Researcher: How can an antibody grip a site that combines an exposed strand edge, a polar loop bearing histidines, and partly nonpolar helices? The target is the N-terminal domain of the Schistosoma mansoni glutathione S-transferase class-mu 28 kDa isozyme.

Target sequence: EHIKVIYFDGRGRAESIRMTLVAAGVDYEDERISFQDWPKIKPTIPGGRLPAVKVTDDHGHVKWMLESLAIARYMAKKHHMMG

Starting Fv: VH: QVQLVQSGAEVKKPGASVKVSCKASGYTSTSSVFHWVRQAPGQGLEWMGRIIPSSGGTKYAPRLQDRVTMTRDTSTSTVYMELSSLRSEDTAVYYCARFDFRQKIPAFYWGQGTTVTVSS VL: DVVMTQSPLSLPVTLGQPASISCKSSQSSEEEVIYYPVNWFQQRPGQSPRRLIYETALRASGVPDRFSGSGSGTDFTLKISRVEAEDVGVYYCMQMQENSDTFGQGTRLEIK

Folding the sequences together gives this model.
Amino acid sequence: EHIKVIYFDGRGRAESIRMTLVAAGVDYEDERISFQDWPKIKPTIPGGRLPAVKVTDDHGHVKWMLESLAIARYMAKKHHMMG
Amino acid sequence: QVQLVQSGAEVKKPGASVKVSCKASGYTSTSSVFHWVRQAPGQGLEWMGRIIPSSGGTKYAPRLQDRVTMTRDTSTSTVYMELSSLRSEDTAVYYCARFDFRQKIPAFYWGQGTTVTVSS
Amino acid sequence: DVVMTQSPLSLPVTLGQPASISCKSSQSSEEEVIYYPVNWFQQRPGQSPRRLIYETALRASGVPDRFSGSGSGTDFTLKISRVEAEDVGVYYCMQMQENSDTFGQGTRLEIK
């Protein structure tokens, strides 16, 4: 399973997601986007908002998760972390 | 470049089994999935299942899971789909398709199709 | 069971005019924070399918820029800005989800 966290360069709303994954010892790709690049990238993000998490499984299945607090709670629950 | 070459056309009677092969050549990737998709005459595409060549792991469409088996031979870069208890409704072109997903631009390759005709 | 419903099923179009094909997924909103992307495939007469669009909006390699995809939630669209004779064929959406991979019924595009 490959996890990519996508947000602007900075802590912001993505930091809770990043910290949850680090605390769980889960590897992830940290993709940081400039404001100049955002208009080009936004159409490729479901819902058109950041932070977003892209999960690709061993079958090539892709799912996206949006909404920073919901993503952090989902990741904490999936990786047995206390919320 | 990747090519998928499938085994030749088959004519079968009801109740028999058919096994279709799909050989990949030209490039090999460790992060790939093979899908099997069939298309009855004049009809749309129907997903049958998929196999991960590296592990042998499979997932089948619920409608077919009691009759379909997918296997692989990693030494020959070949995957197989076997469909048992054939009926006339199984008459179709059977496609293999390979999805390579660890590339910058994911690639999806299709075989040429194998016609299977089931008639009494 | 996920059902992908395409409309229209038959699409006669004048050369040079735009075309639009809709695809709707029956996926429940139970997992409202989880989104699944859609692929679009083209099957020309007598040929194997080929992929036009992946991840809802990204063009596959070698696909002309007159093809574009969009969508959100459960509603997806393939657009052809100017239809050419070589675009005749059947178009399928496909969604890969954790429990099933599903094609739409197909939309037959013809030149009228």

Modeller: The structures, like every verdict on binding, are computed rather than measured. Numbering is sequential along each chain; binder residues carry VH or VL, and unprefixed residues are the target's.

Initially, CDR-L1 pairs its backbone with W64 and L66, VH surrounds H59, and CDR-L3 meets H61. VL E55 and VL E98 form salt bridges with K54 and K63, respectively. Each trial modifies the incumbent, the best design so far.

Researcher: What do VL Y35I and VL D101T do to complex formation?

Modeller: It is predicted to be essentially unaffected. Isoleucine in CDR-L1 preserves tyrosine's packing against P46 and L66 and its backbone bond to W64. Threonine in CDR-L3 loses the hydrogen bond to H61. The incumbent stays, as with any tie.

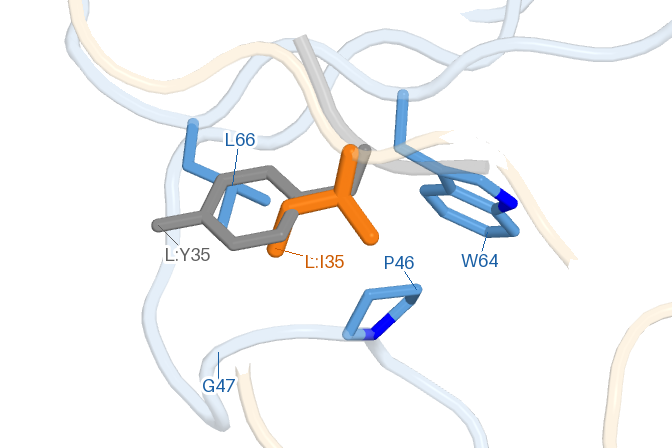
VL Y35I, with the old side chain gray, the new orange, and target P46, W64 and L66 blue. Here and below, any dashes link polar atoms that lie close in one sampled model; the text counts only contacts that most of the models share.

Researcher: Up, down or flat for VH F101N with VL E98D?

Modeller: Flat, by prediction. In CDR-H3, asparagine trades phenylalanine's packing against D58 and G60 for a hydrogen bond to the D58 backbone. The shorter acid in CDR-L3 still reaches K63.

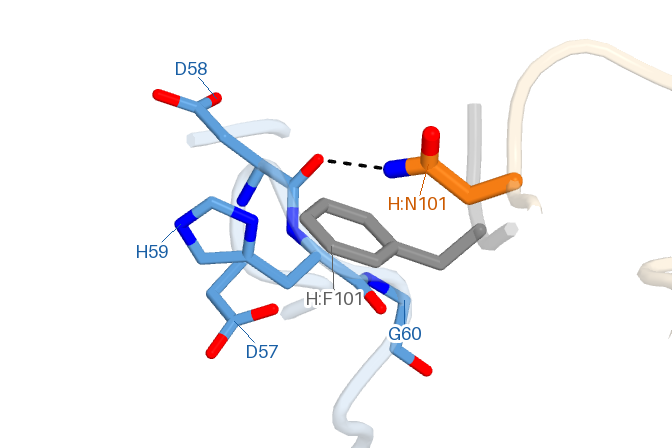
VH F101N near D58, H59 and G60, with the old binder overlaid on the new pose.

Researcher: Do VL M96Q and VL E98S leave binding unchanged?

Modeller: Yes, predicted binding is similar. Glutamine lies against H61 as methionine does. Serine gives up the K63 salt bridge, which may be dispensable or offset by a new bond from VL N99 to H61.

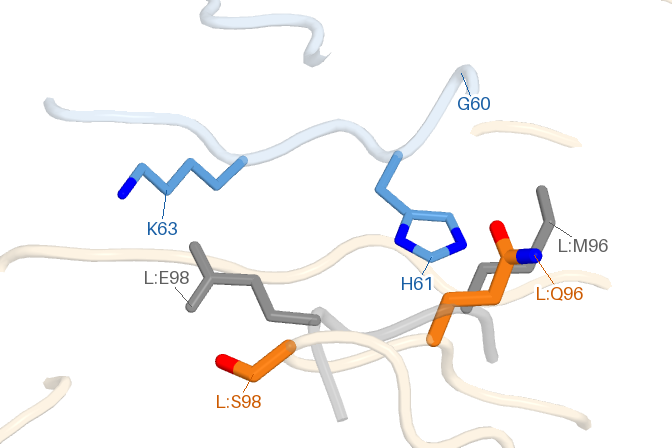
VL M96Q and VL E98S near H61 and K63.

Researcher: What is the forecast for VH F101R with VL Q97N?

Modeller: Complex formation is expected to change little. Arginine keeps G60 but exchanges D58 and H59 for T56, while VH F99 picks up H59 and H61. The backbone bond from VL 97 to H61 disappears.

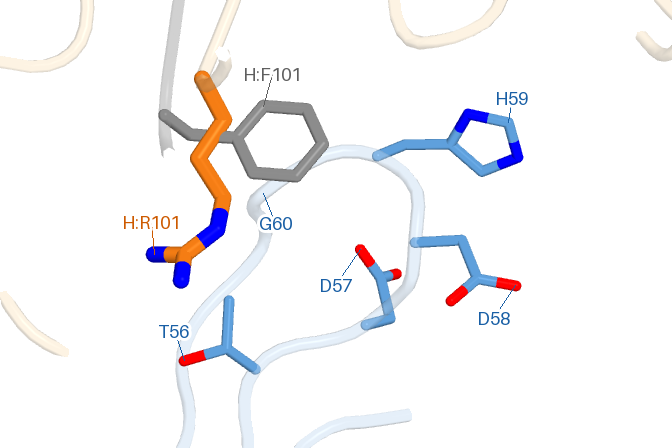
VH F101R near T56, H59 and G60.

Researcher: Which way does binding move with VH I52L and VL L58N?

Modeller: It is predicted to stay level. Leucine in CDR-H2 supplies similar nonpolar contact with H59. Asparagine in CDR-L2 lets go of T44, suggesting that contact contributes little.

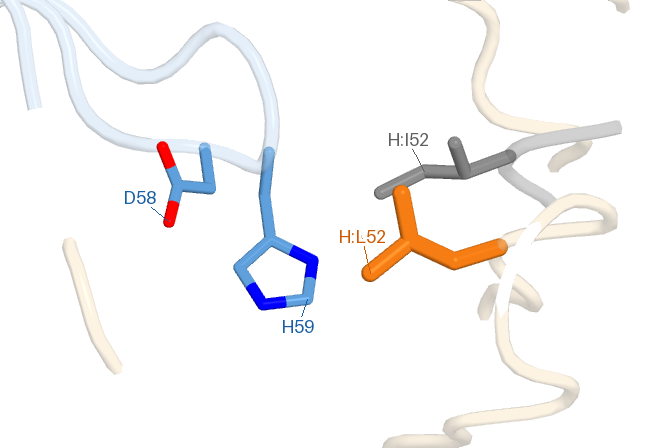
VH I52L near D58 and H59.

Researcher: Is binding unchanged by VL V33F and VL Y35F?

Modeller: No, predicted binding goes up, and both replacements enter the incumbent. Valine at VL 33 touches E67 and A70; phenylalanine also reaches M65, I71 and Y74, keeping the backbone bond to L66. Covering this largely nonpolar patch probably explains the gain, since VL 35 keeps the same contacts, though the pair changes together.

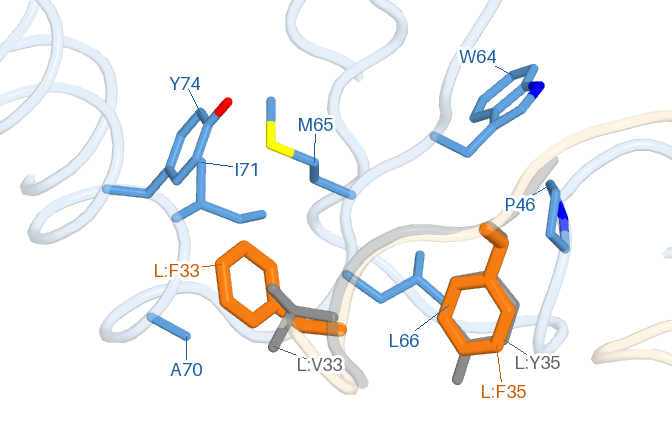
VL V33F and VL Y35F among P46, W64, M65, I71 and Y74.

Researcher: How does complex formation respond to VH I52F and VL F33Y?

Modeller: It is predicted to be disfavoured, so neither is kept. Tyrosine loses E67 and I71, perhaps because its hydroxyl fits poorly. VH F52 still touches H59, but some contacts elsewhere with G60 and H61 vanish, so either replacement could be responsible.

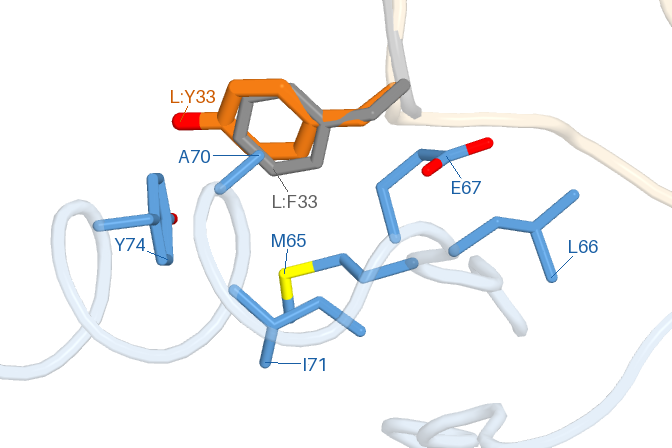
VL F33Y near M65, A70, I71 and Y74.

Researcher: Up, down or flat for VH I52L with VL F33V?

Modeller: Down, in the prediction, and the incumbent stays. Leucine maintains the H59 contact, but valine cannot reach M65, I71 or Y74. Losing the ring is the likelier cause.

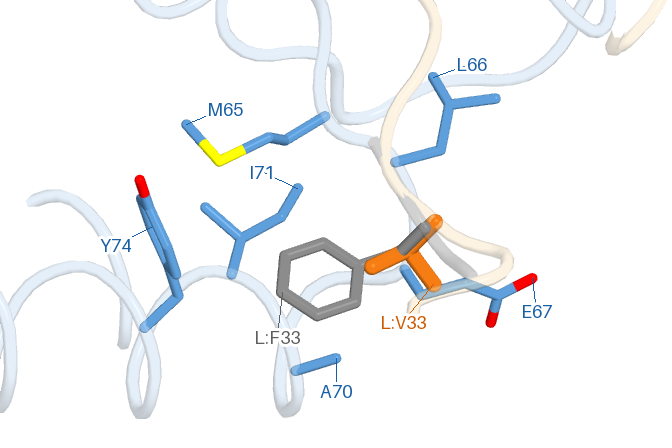
VL F33V near M65, I71 and Y74.

Researcher: Do VH F99H and VL M96K leave binding unchanged?

Modeller: Yes, approximately, as modelled. Histidine only grazes G60, where phenylalanine rests against it. VL 96 swaps packing for a backbone hydrogen bond to H61, while VL D101 loses its bond there.

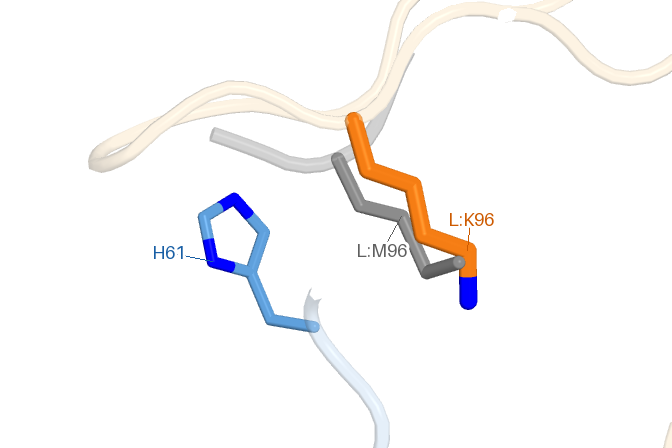
VL M96K beside H61.

Researcher: What do VH I52L and VL F35Y do to complex formation?

Modeller: It is predicted to be much the same. Both positions keep their contacts, so the hydroxyl at VL 35 seems unimportant. Tolerance of this leucine also points to VL F33V as the culprit when those two are paired.

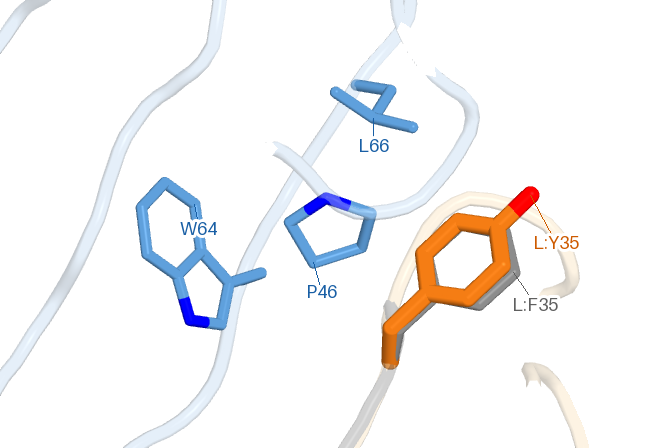
VL F35Y near P46, W64 and L66.

Researcher: Up, down or flat for VL F35M with VL D101Y?

Modeller: Down, by prediction, so both are dropped. Methionine retains phenylalanine's contacts, and tyrosine keeps the H61 hydrogen bond while adding packing. However, VL F33 loses M65 and Y74, suggesting that one or both replacements unsettle CDR-L1.

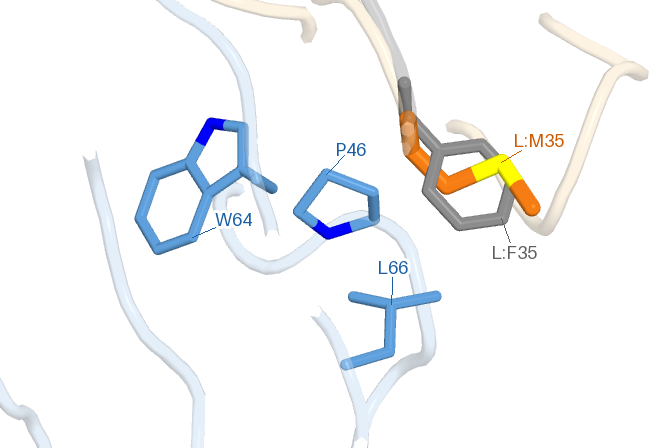
VL F35M near P46, W64 and L66.

Researcher: Is binding unchanged by VL F35Y and VL M96S?

Modeller: Yes, computed binding is comparable. Tyrosine again matches phenylalanine's contacts. Serine trades methionine's packing against H61 for a backbone bond, and neighbouring bonds to that histidine rearrange.

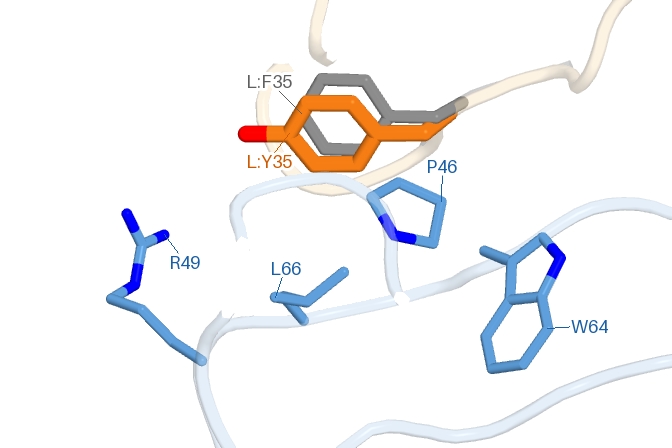
VL F35Y near P46, R49, W64 and L66.

Researcher: What is the forecast for VH I52N with VL Q97H?

Modeller: Complex formation is expected to hold steady. Asparagine still touches H59 and adds a bond to the D58 backbone, perhaps offset by VH F101 leaving D58. Histidine preserves glutamine's backbone bond to H61.

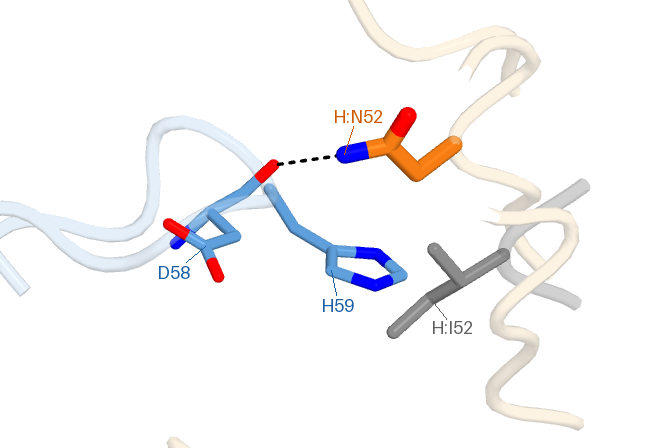
VH I52N near D58 and H59.

Researcher: Up, down or flat for VH S32A, VH I52L and VL F33V?

Modeller: Down, as modelled, and none is kept. VH 32 in CDR-H1 makes no lasting contact either way, and leucine retains H59. Valine again gives up M65, I71 and Y74, the probable cause, although the K63 salt bridge also goes.

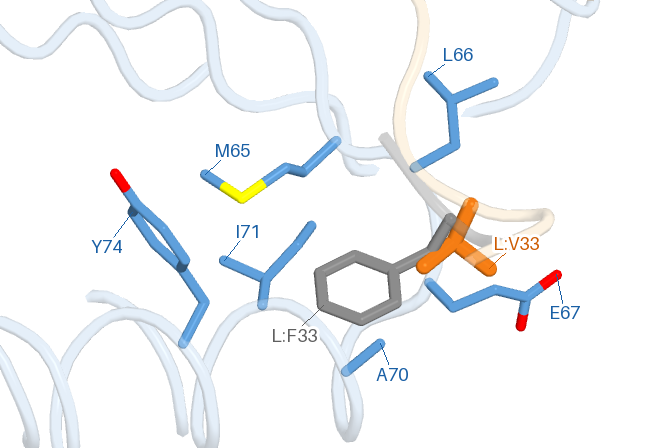
VL F33V near M65, A70, I71 and Y74.

Researcher: Do VH I52L, VL F35Y and VL E98H leave binding unchanged?

Modeller: Yes, predicted binding is about equal. Leucine keeps H59, and tyrosine keeps W64 and L66 but releases P46. Histidine forfeits the K63 salt bridge, but VL E30 takes it over, possibly compensating.

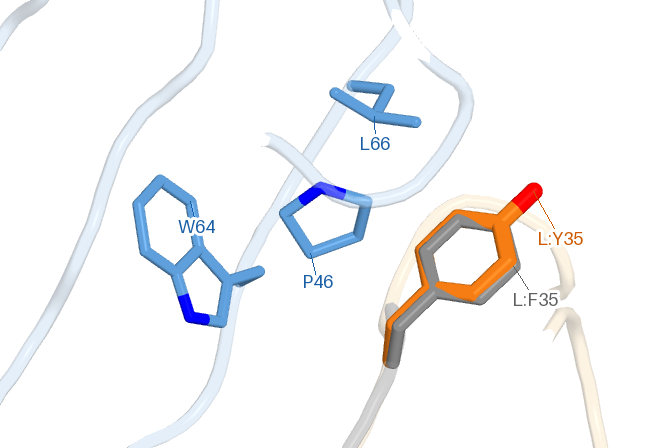
VL F35Y beside P46, W64 and L66.

Researcher: How does complex formation respond to VH V33H and VL D101S?

Modeller: It is predicted to change little. In CDR-H1, histidine replaces valine's packing against H59 with a hydrogen bond to that residue's backbone. Serine drops aspartate's bond to H61, which again looks dispensable.

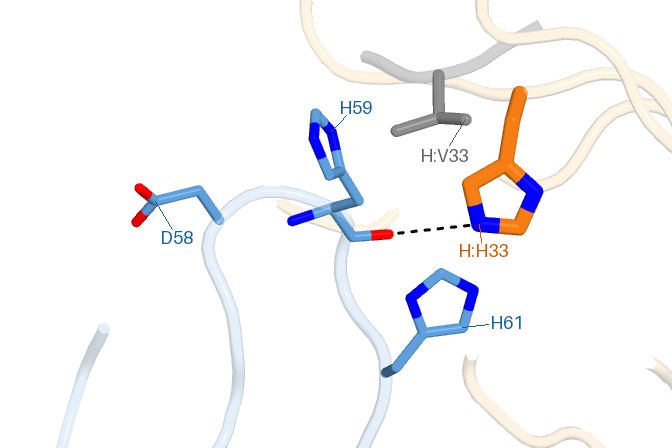
VH V33H near D58, H59 and H61.

Researcher: Up, down or flat for VL F35Y with VL P37M?

Modeller: Down, in the prediction, so the incumbent stands. Tyrosine keeps the same contacts and is tolerated in other trials, which implicates methionine. It adds W64 to proline's V62 contact, but VL F33 loses M65 and Y74. Proline's rigidity may hold CDR-L1 in position.

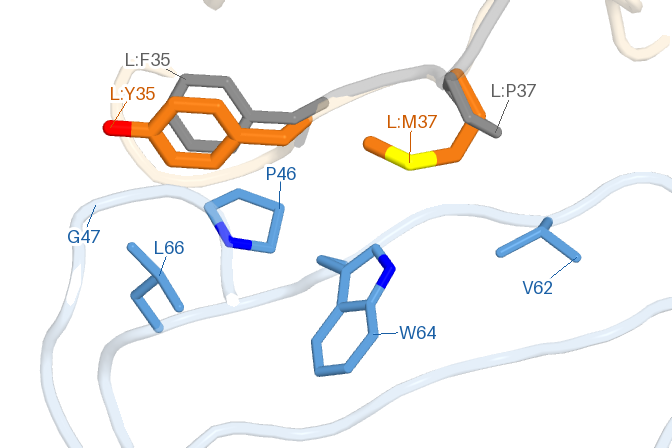
VL F35Y and VL P37M near P46, V62, W64 and L66.

Researcher: Is binding unchanged by VH S29F, VH R50L and VH I52V?

Modeller: No, predicted binding goes up, and all three join the incumbent. VH 29 has no persistent target contact before or after. Leucine and valine both keep packing against H59, while arginine's hydrogen bond to it disappears. These contacts do not explain the gain, and no single replacement can take credit.

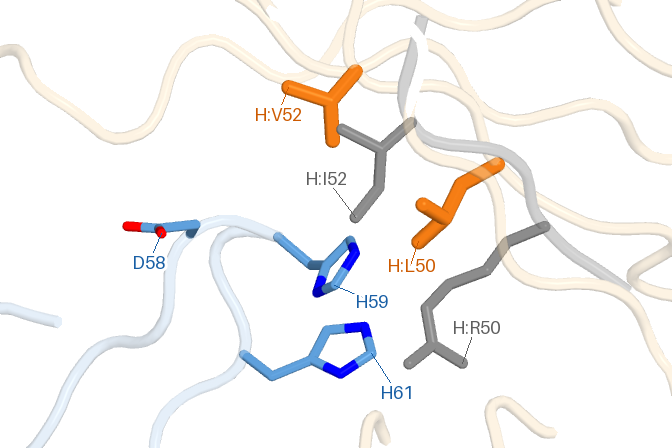
VH R50L and VH I52V near D58, H59 and H61.

Researcher: What do VL E55D and VL Q97L do to complex formation?

Modeller: It is predicted to be slightly favoured, and both are kept. Aspartate in CDR-L2 retains the K54 salt bridge and adds a hydrogen bond and packing with W64. VL P37 and VL F35 also settle against W64, the latter releasing L66. Leucine preserves the backbone bond to H61. A closer fit around W64 may help, though neither replacement is isolated.

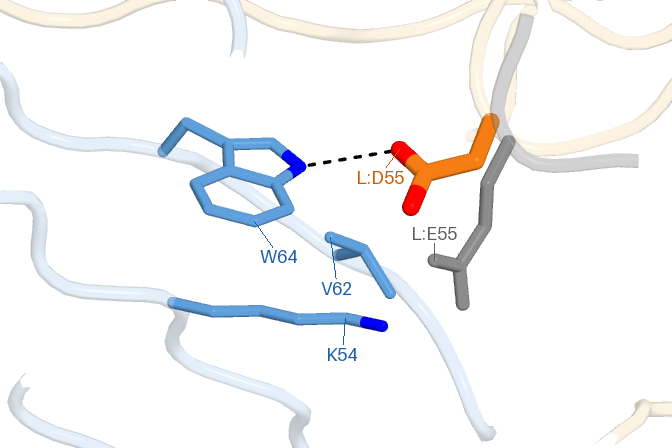
VL E55D near K54, V62 and W64.

Researcher: Which design is best overall?

Modeller: This last incumbent: VH: QVQLVQSGAEVKKPGASVKVSCKASGYTFTSSVFHWVRQAPGQGLEWMGLIVPSSGGTKYAPRLQDRVTMTRDTSTSTVYMELSSLRSEDTAVYYCARFDFRQKIPAFYWGQGTTVTVSS VL: DVVMTQSPLSLPVTLGQPASISCKSSQSSEEEFIFYPVNWFQQRPGQSPRRLIYDTALRASGVPDRFSGSGSGTDFTLKISRVEAEDVGVYYCMQMLENSDTFGQGTRLEIK

It carries VH S29F, VH R50L, VH I52V, VL V33F, VL Y35F, VL E55D and VL Q97L. It is predicted to bind far better than the start, with moderate confidence in the modelled interface.

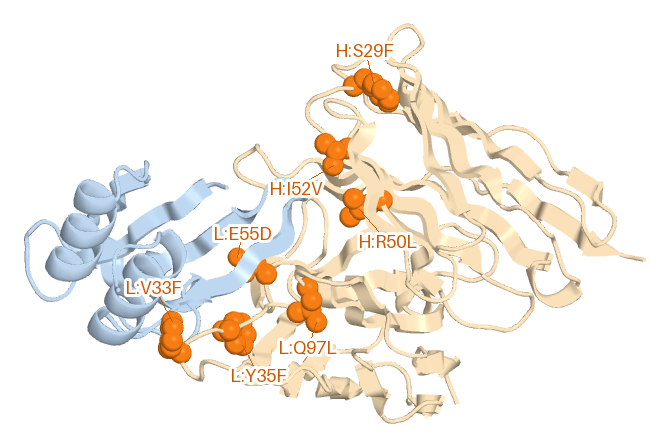
The final complex, target pale blue and binder pale orange, with side chains that differ from the start as orange spheres.

Researcher: What does this target want from a binder?

Modeller: The predictions favour a CDR-L1 whose backbone pairs with W64 and L66, with phenylalanine at VL 33 covering M65, A70, I71 and Y74. They favour keeping proline at VL 37, and accept phenylalanine or tyrosine at VL 35. A short acid at VL 55 appears to suit K54 and W64. Around H59, the best model uses nonpolar side chains at VH 33, VH 50 and VH 101, while individual polar contacts with H61 and K63 seem exchangeable.

They argue against shrinking VL 33 to valine or putting methionine at VL 37, and against the pairs VH I52F with VL F33Y, and VL F35M with VL D101Y. In every predicted loss, VL 33 covers less of its nonpolar patch.